The target is a gamma-glutamylcyclotransferase family protein from Tianweitania sediminis, and the binder is a nanobody (VHH).

Target sequence: MKTVFVYGTLKAGFPFHPLALSEAQFLGTVQTAQAYPLMIAADFFGPMMLDRPGEGLVVHGELYAVKHDQLPVLDRLEDLGASGSFRTTLQVEPEGGGLRQEAIGYMKDESWLKPLHSGYLSDYQDRRFIPPWNR

Starting nanobody: QVQLQESGGGLEQPGGSLRLSCATSGVIFERYITGWYRQAPGKQRELVATFIVGVFTHYADFVEGRFTISRDNAKNTVYLQMNGLRPEDTAVYYCHAYRGIHSRPGEDNYWGQGTQVTVSS

Co-folded model of the target and the binder:
């Protein structure tokens, strides 16, 4: 089992949750232990989180337990290996603080930040995202 | 450049079967998420089935085990086997291929022109 932190379109109630996480075990709502940049960007209004801890805001999201054979599904949906798309580890904790744990997060680099549609966010609730089947 | 062409639609009776085909004129990369969507008149386009071969397969709830998505690599063709057809399955069925959640329009996101499926009432 791997622990995955999701902050964007993979969250419950967002377009990719059914494809990515409908069979994964929900572990609870969490926040990042450090600040991270999270912004809405690109022509499809996608949430983009950059691996620059200490910048931006504490990011709220969801934590899931994912089987090892299900992790490739997430990697493919996040287009892992495309330029500027990668996964890394980060520390998360229960909302309001508490015991930290390590989780996998999917990140973008700065090349994805054109055009920008927001400043730094702590909680992705924007509904302008255009999924691939509507692009 | 990838191009998608659907075929196999037609008129069927309730309970009947059809097999839709989606031929490509380009190379289907194993990384592509491919699938079928449908659109009835006056309705939004909705997912029917999608997969990456060898990685995952997902069906919309309304499919209820009646449809099967598959791929023939030798023919560069994606199929939708439709059994137990119902009048509410009447729609234009589209083949779709994209690379991922953040794929860029026009480069790695492709649609076919559609094939009509009609199930008599």
């Amino acid at each position: 089992m791997k622990t995955v932190f999701v902050y964007g379109t993979l969250k419950a109630g967002f377009p990719f949750h059914p494809l990515a996480l409908s069979e994964a075990q929900f572990l609870g709502t969490v926040q990042t232990a450090q600040a991270y940049p999270l912004m809405i960007a690109a022509d499809f209004f996608g949430p983009m989180m950059l691996d620059r801890p200490g910048e931006g805001l504490v990011v709220h999201g969801e934590l899931y337990a994912v089987k090892h054979d299900q992790l490739p599904v997430l990697d493919r949906l996040e287009d892992l290996g495309a330029s500027g798309s990668f996964r890394t580890t980060l520390q998360v904790e229960p909302e309001g603080g508490g015991l930290r744990q390590e989780a996998i997060g999917y990140m973008k680099d700065e090349s994805w930040l054109k055009p920008l549609h927001s400043g730094y966010l702590s909680d992705y609730q924007d509904r302008r995202f255009i999924p691939p089947w509507n692009r | 450049q990838v191009q998608l062409q659907e075929s196999g639609g037609g008129l069927e009776q309730p309970g009947g079967s059809l097999r839709l085909s989606c031929a490509t004129s380009g190379v289907i990369f194993e990384r592509y998420i491919t699938g079928w969507y449908r659109q009835a008149p006056g309705k939004q386009r909705e997912l029917v089935a999608t997969f990456i071969v060898g990685v995952f397969t997902h069906y919309a709830d309304f499919v209820e085990g009646r449809f099967t998505i598959s791929r023939d690599n030798a023919k560069n063709t994606v199929y939708l086997q439709m059994n137990g057809l119902r009048p509410e399955d009447t729609a234009v069925y589209y083949c779709h291929a994209y690379r991922g959640i953040h794929s860029r329009p026009g480069e790695d996101n492709y649609w076919g022109q559609g094939t009509q499926v009609t199930v008599s009432s």

The site on the target includes a helical stretch from Asp69 to Glu78, the adjoining Asp79, nonpolar residues such as Phe16, Leu19, Phe44 and Trp112, and a C-terminal loop carrying Pro132, Trp133 and Arg135. Both chains are numbered sequentially, with no antibody scheme. Nothing here is measured in a lab: the structures and the verdict on each variant come from computational prediction. Each variant is built on the current lead, initially the starting nanobody, and compared with it.

## V55P/Y98R

Val55 in the binder's CDR2 touches target Pro72 and Val73, while Tyr98 in CDR3 lies against target Phe16, Pro132 and Trp133. The variant ranks far lower and is dropped. It has no reliable pose to inspect. A charge on that nonpolar patch is a plausible cause, but the proline could also contribute.

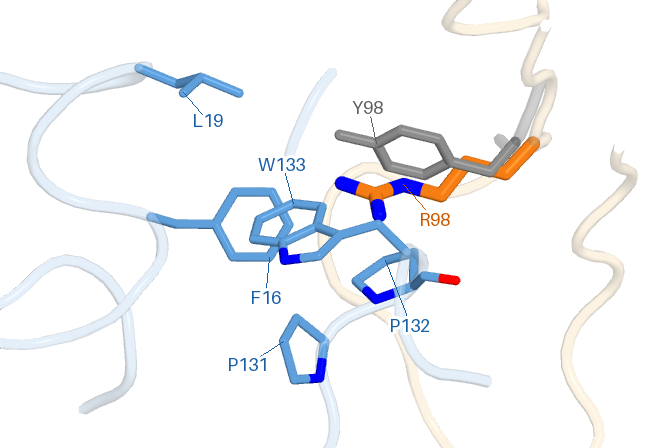
Y98R laid onto the earlier pose near target Phe16, Pro132 and Trp133, with the old side chain gray, the new one orange and target residues blue. Only one of the repeated predictions is pictured each time, with dashes for its possible hydrogen bonds; the description keeps to bonds found in a majority of the models.

## R99L

Arg99 in CDR3 rests against target Asp79 and forms a salt bridge with it. Leucine makes a poorer predicted binder, so arginine stays. The new side chain only grazes target Arg76 and Asp79, and the missing charge pair probably explains the cost.

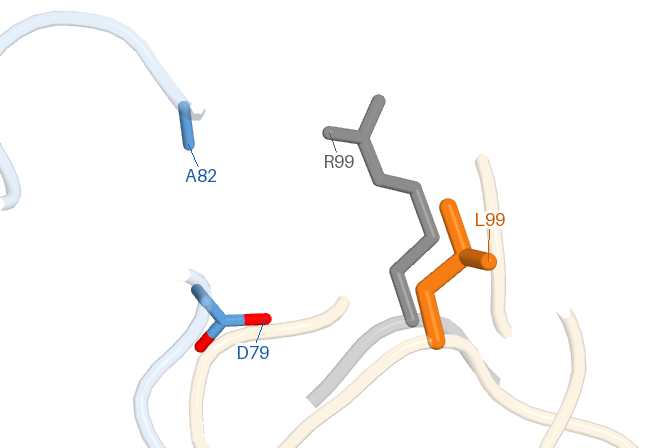
R99L beside target Asp79 and Ala82.

## Y98M

This substitution alone replaces the binder ring that meets target Phe16, Pro132 and Trp133. It is predicted to destabilize the complex greatly. Methionine reaches only Pro132, and binder His96 also loses contact with Trp133. A flexible nonpolar chain seems unable to cover this patch as a broad aromatic ring does.

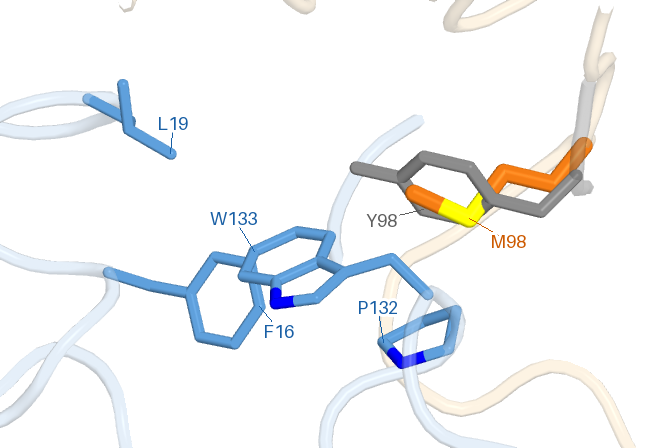
Y98M among target Phe16, Leu19, Pro132 and Trp133.

## F56H/H102F

Phe56 in CDR2 touches target Val73. His102 in CDR3 sits among target Phe44, Met48, Lys108 and Trp112, hydrogen bonding to the lysine. Together the substitutions rank higher, and the variant becomes the current lead.

Binder His56 keeps the Val73 contact and adds a hydrogen bond to the backbone of target Asp69. Binder Phe102 gives up the bond to lysine but retains its neighbors and reaches target Glu78. Binder Ile33 and Ile52 also gain contacts with the helix. A nonpolar ring may suit the largely hydrophobic pocket, and histidine the helix's polar end, but their effects cannot be separated.

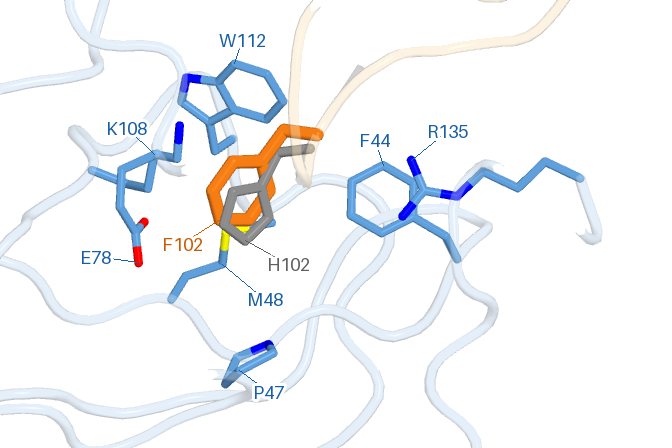
H102F surrounded by target Phe44, Met48, Glu78, Lys108 and Trp112.

## V53P

In the current lead, Val53 of CDR2 nestles against target Pro72, Val73 and Arg76. The proline variant ranks lower. Little contact remains at this position, and target Arg76 loses its hydrogen bonds to the backbones of binder Glu30 and Ile52, along with its contact with Ile33. Proline's constrained backbone may shift the loops that hold this arginine.

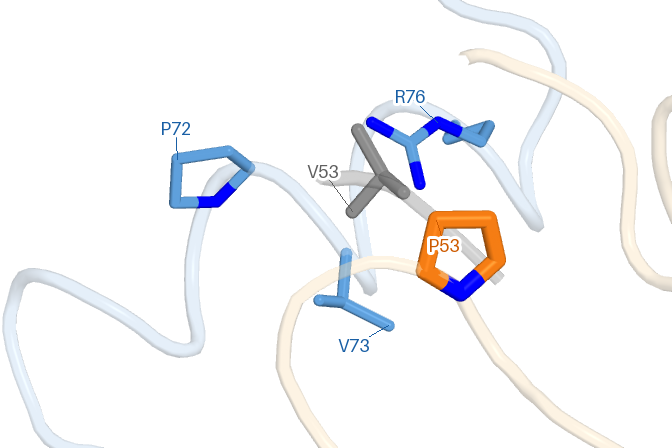
V53P facing target Pro72, Val73 and Arg76.

## R31K/V55P

Arg31 in CDR1 pairs with target Asp79 in the starting model, but in the current lead it only brushes Arg76. Binder Val55 now has no consistent target contact. This variant is a better predicted binder, and both substitutions are carried forward.

Lys31 and Pro55 are just as peripheral as the residues they replace, and the one new feature puts framework Arg71 near the like charge of target Arg76. The contacts do not explain the gain. Tolerance of Pro55 here does suggest that Y98R was the main problem in V55P/Y98R.

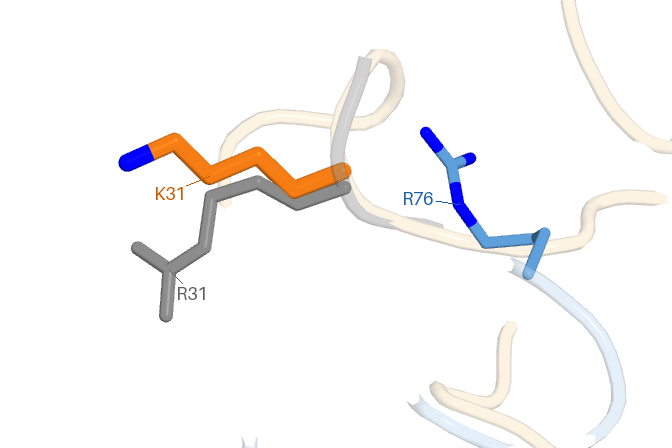
R31K near target Arg76.

## I52T/Y98V

Ile52 in CDR2 contacts target Leu19, Val73 and Leu77, and its backbone hydrogen bonds to Arg76. Binder Tyr98 still covers target Phe16, Pro132 and Trp133. The result is a far poorer predicted binder, which cannot be placed on the target with confidence. Shrinking two side chains probably weakens both nonpolar patches, though the share of each is unknown.

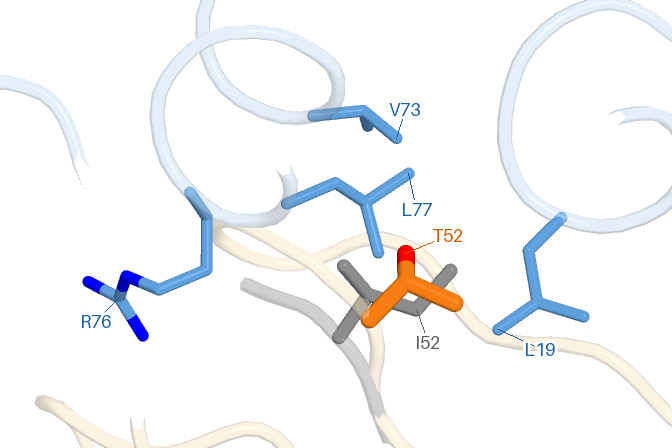
I52T overlaid on the earlier pose, with target Leu19, Val73, Arg76 and Leu77.

## F102L

Binder Phe102 occupies the pocket formed by target Phe44, Met48, Lys108 and Trp112. Leucine is predicted to stabilize the complex, making this variant the current lead.

Leu102 loses Met48 but keeps the other neighbors, touches target Asp79 and hydrogen bonds to it through the binder backbone. Binder His58, Arg99 and Ile101 gain contacts with target Pro18, Asp79 and Glu78 respectively, while Tyr98 loses target Phe16. The smaller hydrophobic side chain may let CDR3 settle closer to Glu78 and Asp79.

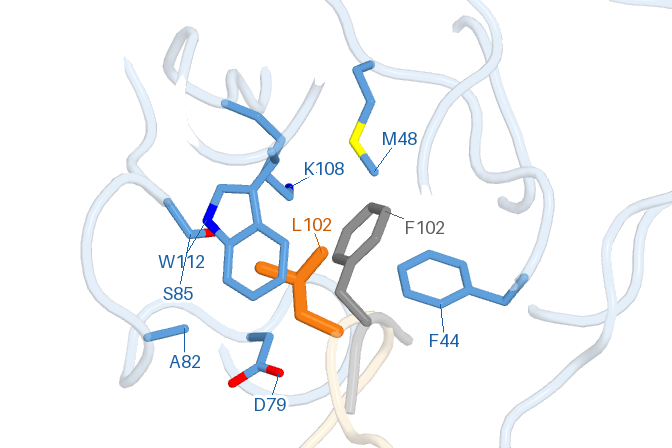
F102L with target Phe44, Met48, Asp79, Lys108 and Trp112.

## V53R/R104L

Binder Val53 lies against target Pro72, Val73 and Arg76, whereas Arg104 in CDR3 hardly reaches target Trp112. The ranking is essentially unchanged, and neither substitution is kept. Arg53 hydrogen bonds to the backbone of Pro72 but brings a positive charge near Arg76, and Leu104 picks up target Phe44. Gains and penalties may cancel.

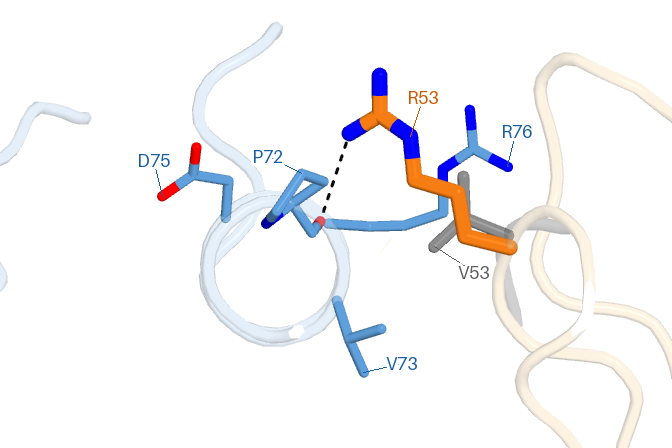
V53R alongside target Pro72, Val73, Asp75 and Arg76.

## H58N/L102F

His58 in CDR2 touches target Pro18 and Leu19 and hydrogen bonds to the Pro18 backbone. Binder Leu102 sits in its pocket, with its backbone bonded to target Asp79. This pair ranks lower than the current lead. Asn58 merely skims Leu19, and Phe102 regains target Met48 but loses Asp79. Undoing F102L could account for the drop, so the cost of H58N is uncertain.

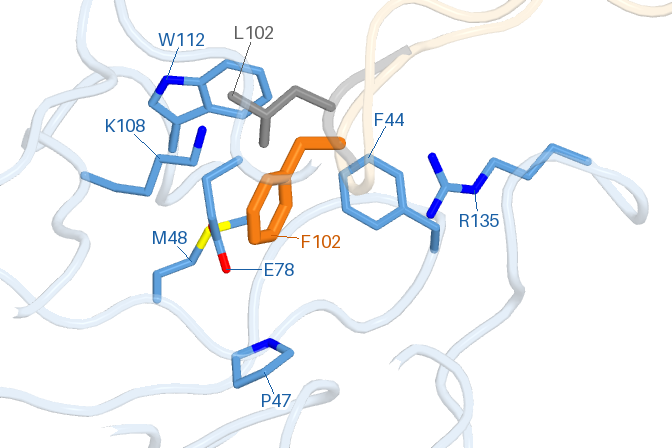
L102F among target Phe44, Met48, Lys108 and Trp112.

## K31D/H56F

Binder Lys31 makes only glancing contact with target Arg76. Binder His56 touches target Gln70 and Val73, hydrogen bonding to Gln70 and the Asp69 backbone. The variant is neither a better nor a poorer predicted binder, so the current lead stands. Asp31 stays at the margin, and Phe56 lies against Asp69, Gln70 and Val73 without hydrogen bonds. Ring packing may replace those bonds, and the charge at position 31 appears to matter little.

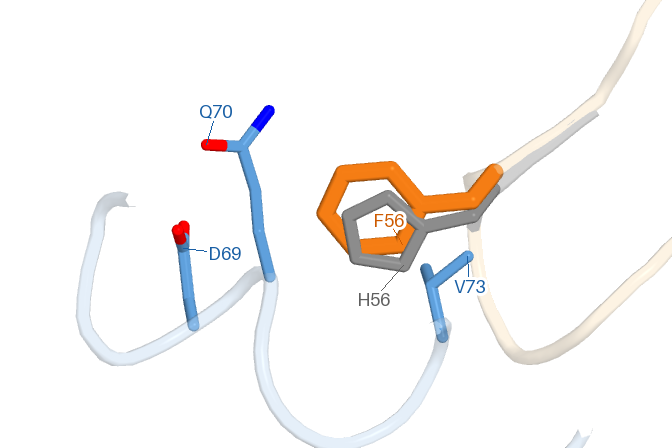
H56F against target Asp69, Gln70 and Val73.

## P105T/N109L

In CDR3, Pro105 leans on target Arg135, and Asn109 hydrogen bonds to the backbone of target Pro132. Predicted stability stays about level, and the pair is not adopted. Thr105 largely leaves Arg135, but Leu109 contacts both target residues, and binder His96 and Trp111 add hydrogen bonds to that loop's backbone. One set of contacts seems to stand in for the other.

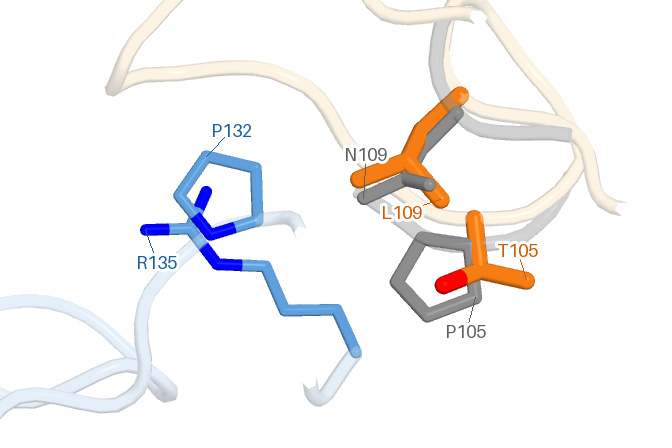
P105T/N109L next to target Pro132 and Arg135.

## H96V/G100E

His96 in CDR3 touches target Trp133, and Gly100 lies just within reach of target Arg76, Leu77, Asp79, Pro132 and Arg135. The substitutions are predicted to destabilize the complex severely. Val96 has no lasting contact, and Glu100 presses a negative charge against Asp79. The backbones of binder Glu30 and Tyr32 also lose their bonds to Arg76. Repulsion, crowding and the lost Trp133 contact could all contribute.

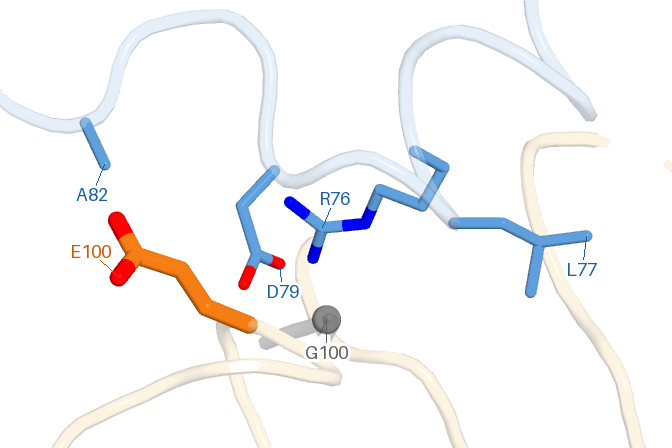
G100E near target Arg76, Leu77, Asp79 and Ala82.

## I52E/L102F

Binder Ile52 contacts target Leu19, Val73 and Arg76, while Leu102 meets target Phe44, Asp79, Lys108 and Trp112. With both replaced, the design ranks far lower. Glu52 retains only Leu19, and binder Tyr32, Ile33 and Val53 lose contacts with the helix. Phe102 fills the pocket but lacks the backbone bond to Asp79. The drop exceeds that of H58N/L102F, suggesting that a charge fits poorly in the nonpolar surroundings of position 52.

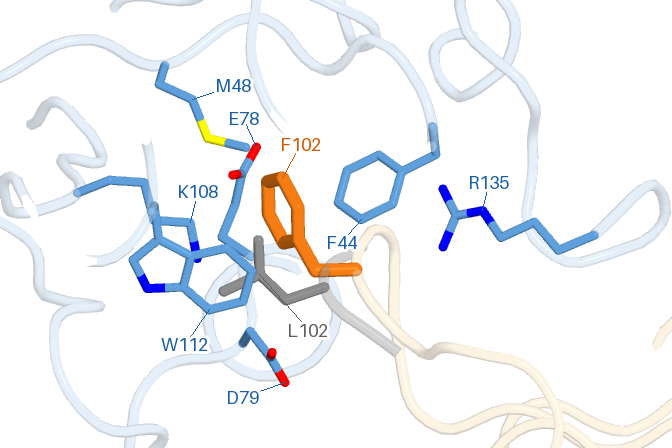
L102F with target Phe44, Met48, Glu78, Asp79, Lys108 and Trp112.

## I101L

Ile101 in CDR3 fits among target Phe16, Leu77, Glu78 and Phe129, and its backbone hydrogen bonds to Arg135 and the Leu77 backbone. Leucine ranks about the same, so isoleucine is retained. Both bonds and most of the packing survive, which probably explains why this similarly sized side chain is tolerated.

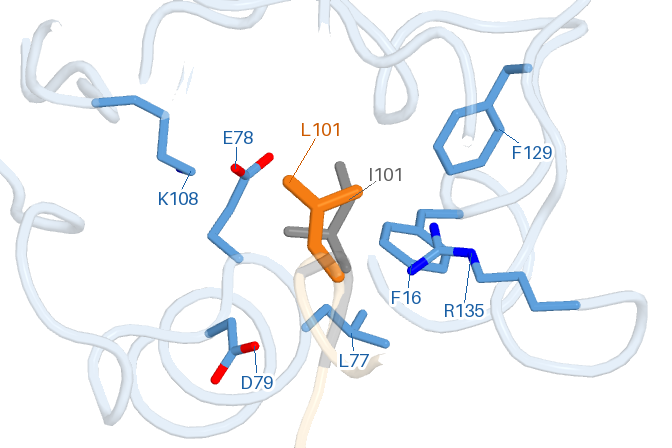
I101L among target Phe16, Leu77, Glu78, Phe129 and Arg135.

## R99S/G100F

Binder Arg99 supplies the salt bridge to target Asp79, and neighboring Gly100 lies between the target's helix and C-terminal loop. This variant is a much poorer predicted binder. No dependable pose emerges, so the likely causes, a missing charge pair and a bulky ring in place of glycine, cannot be checked against contacts.

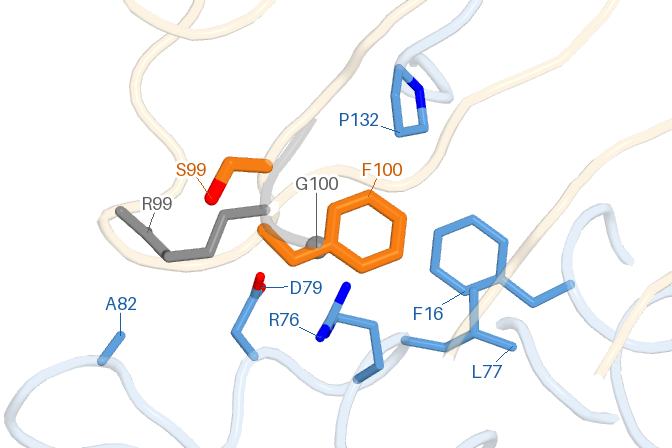
R99S/G100F with target Phe16, Arg76, Leu77, Asp79 and Pro132.

## G100Q/S103Q

Binder Gly100 touches the target only lightly, while the backbone of Ser103 in CDR3 hydrogen bonds to target Arg135. The double glutamine variant ranks far lower. Gln100 contacts target Phe16, Asp79 and Arg135, but Gln103 makes no consistent contact. Binder Ile101 shifts toward target Asp79 and Ala82, losing Phe16 and its backbone bond to Leu77. A side chain at position 100 may displace the loop. That fits all the Gly100 replacements, although each comes with a second substitution.

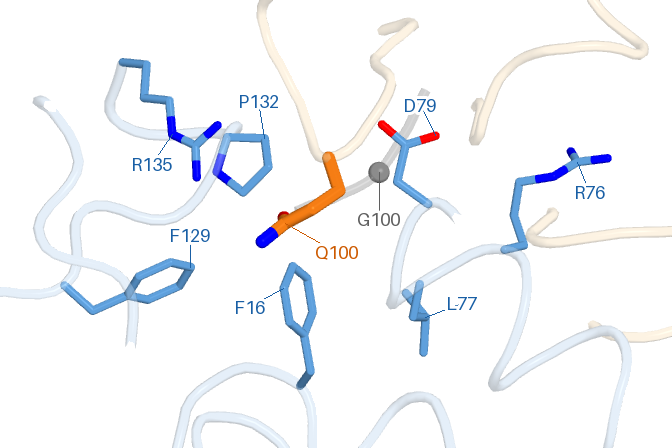
G100Q amid target Phe16, Leu77, Asp79 and Arg135.

## The final design

The best design is the F102L variant, which carries R31K/V55P/F56H/H102L relative to the starting nanobody. It ranks far higher than the start, and its interface is predicted with confidence.

Final sequence: QVQLQESGGGLEQPGGSLRLSCATSGVIFEKYITGWYRQAPGKQRELVATFIVGPHTHYADFVEGRFTISRDNAKNTVYLQMNGLRPEDTAVYYCHAYRGILSRPGEDNYWGQGTQVTVSS

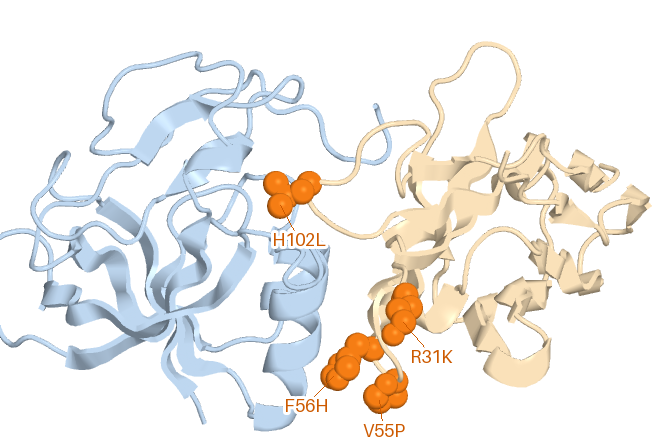
The final complex, with the target pale blue, the binder pale orange and side chains that differ from the start as orange spheres.

## What the predictions favor

In the binder's CDR3, the predictions favor tyrosine at 98 against target Pro132 and Trp133, arginine at 99 opposite target Asp79, and probably glycine at 100. Isoleucine or leucine serves at 101, where the backbone pairs with target Leu77. At 102, leucine is preferred to phenylalanine in the pocket lined by target Phe44 and Trp112.

Along the target helix, they favor branched nonpolar residues at binder positions 52 and 53, with the CDR1 and CDR2 backbones placed to hydrogen bond to target Arg76. Binder positions 31, 56, 104, 105 and 109 look more permissive, as does 53 toward arginine, though this evidence comes from paired substitutions.

The changes to avoid are removing the ring at 98, removing the positive charge at 99 and placing proline at 53. Paired variants also argue against a polar or acidic residue at 52 and a large side chain at 100.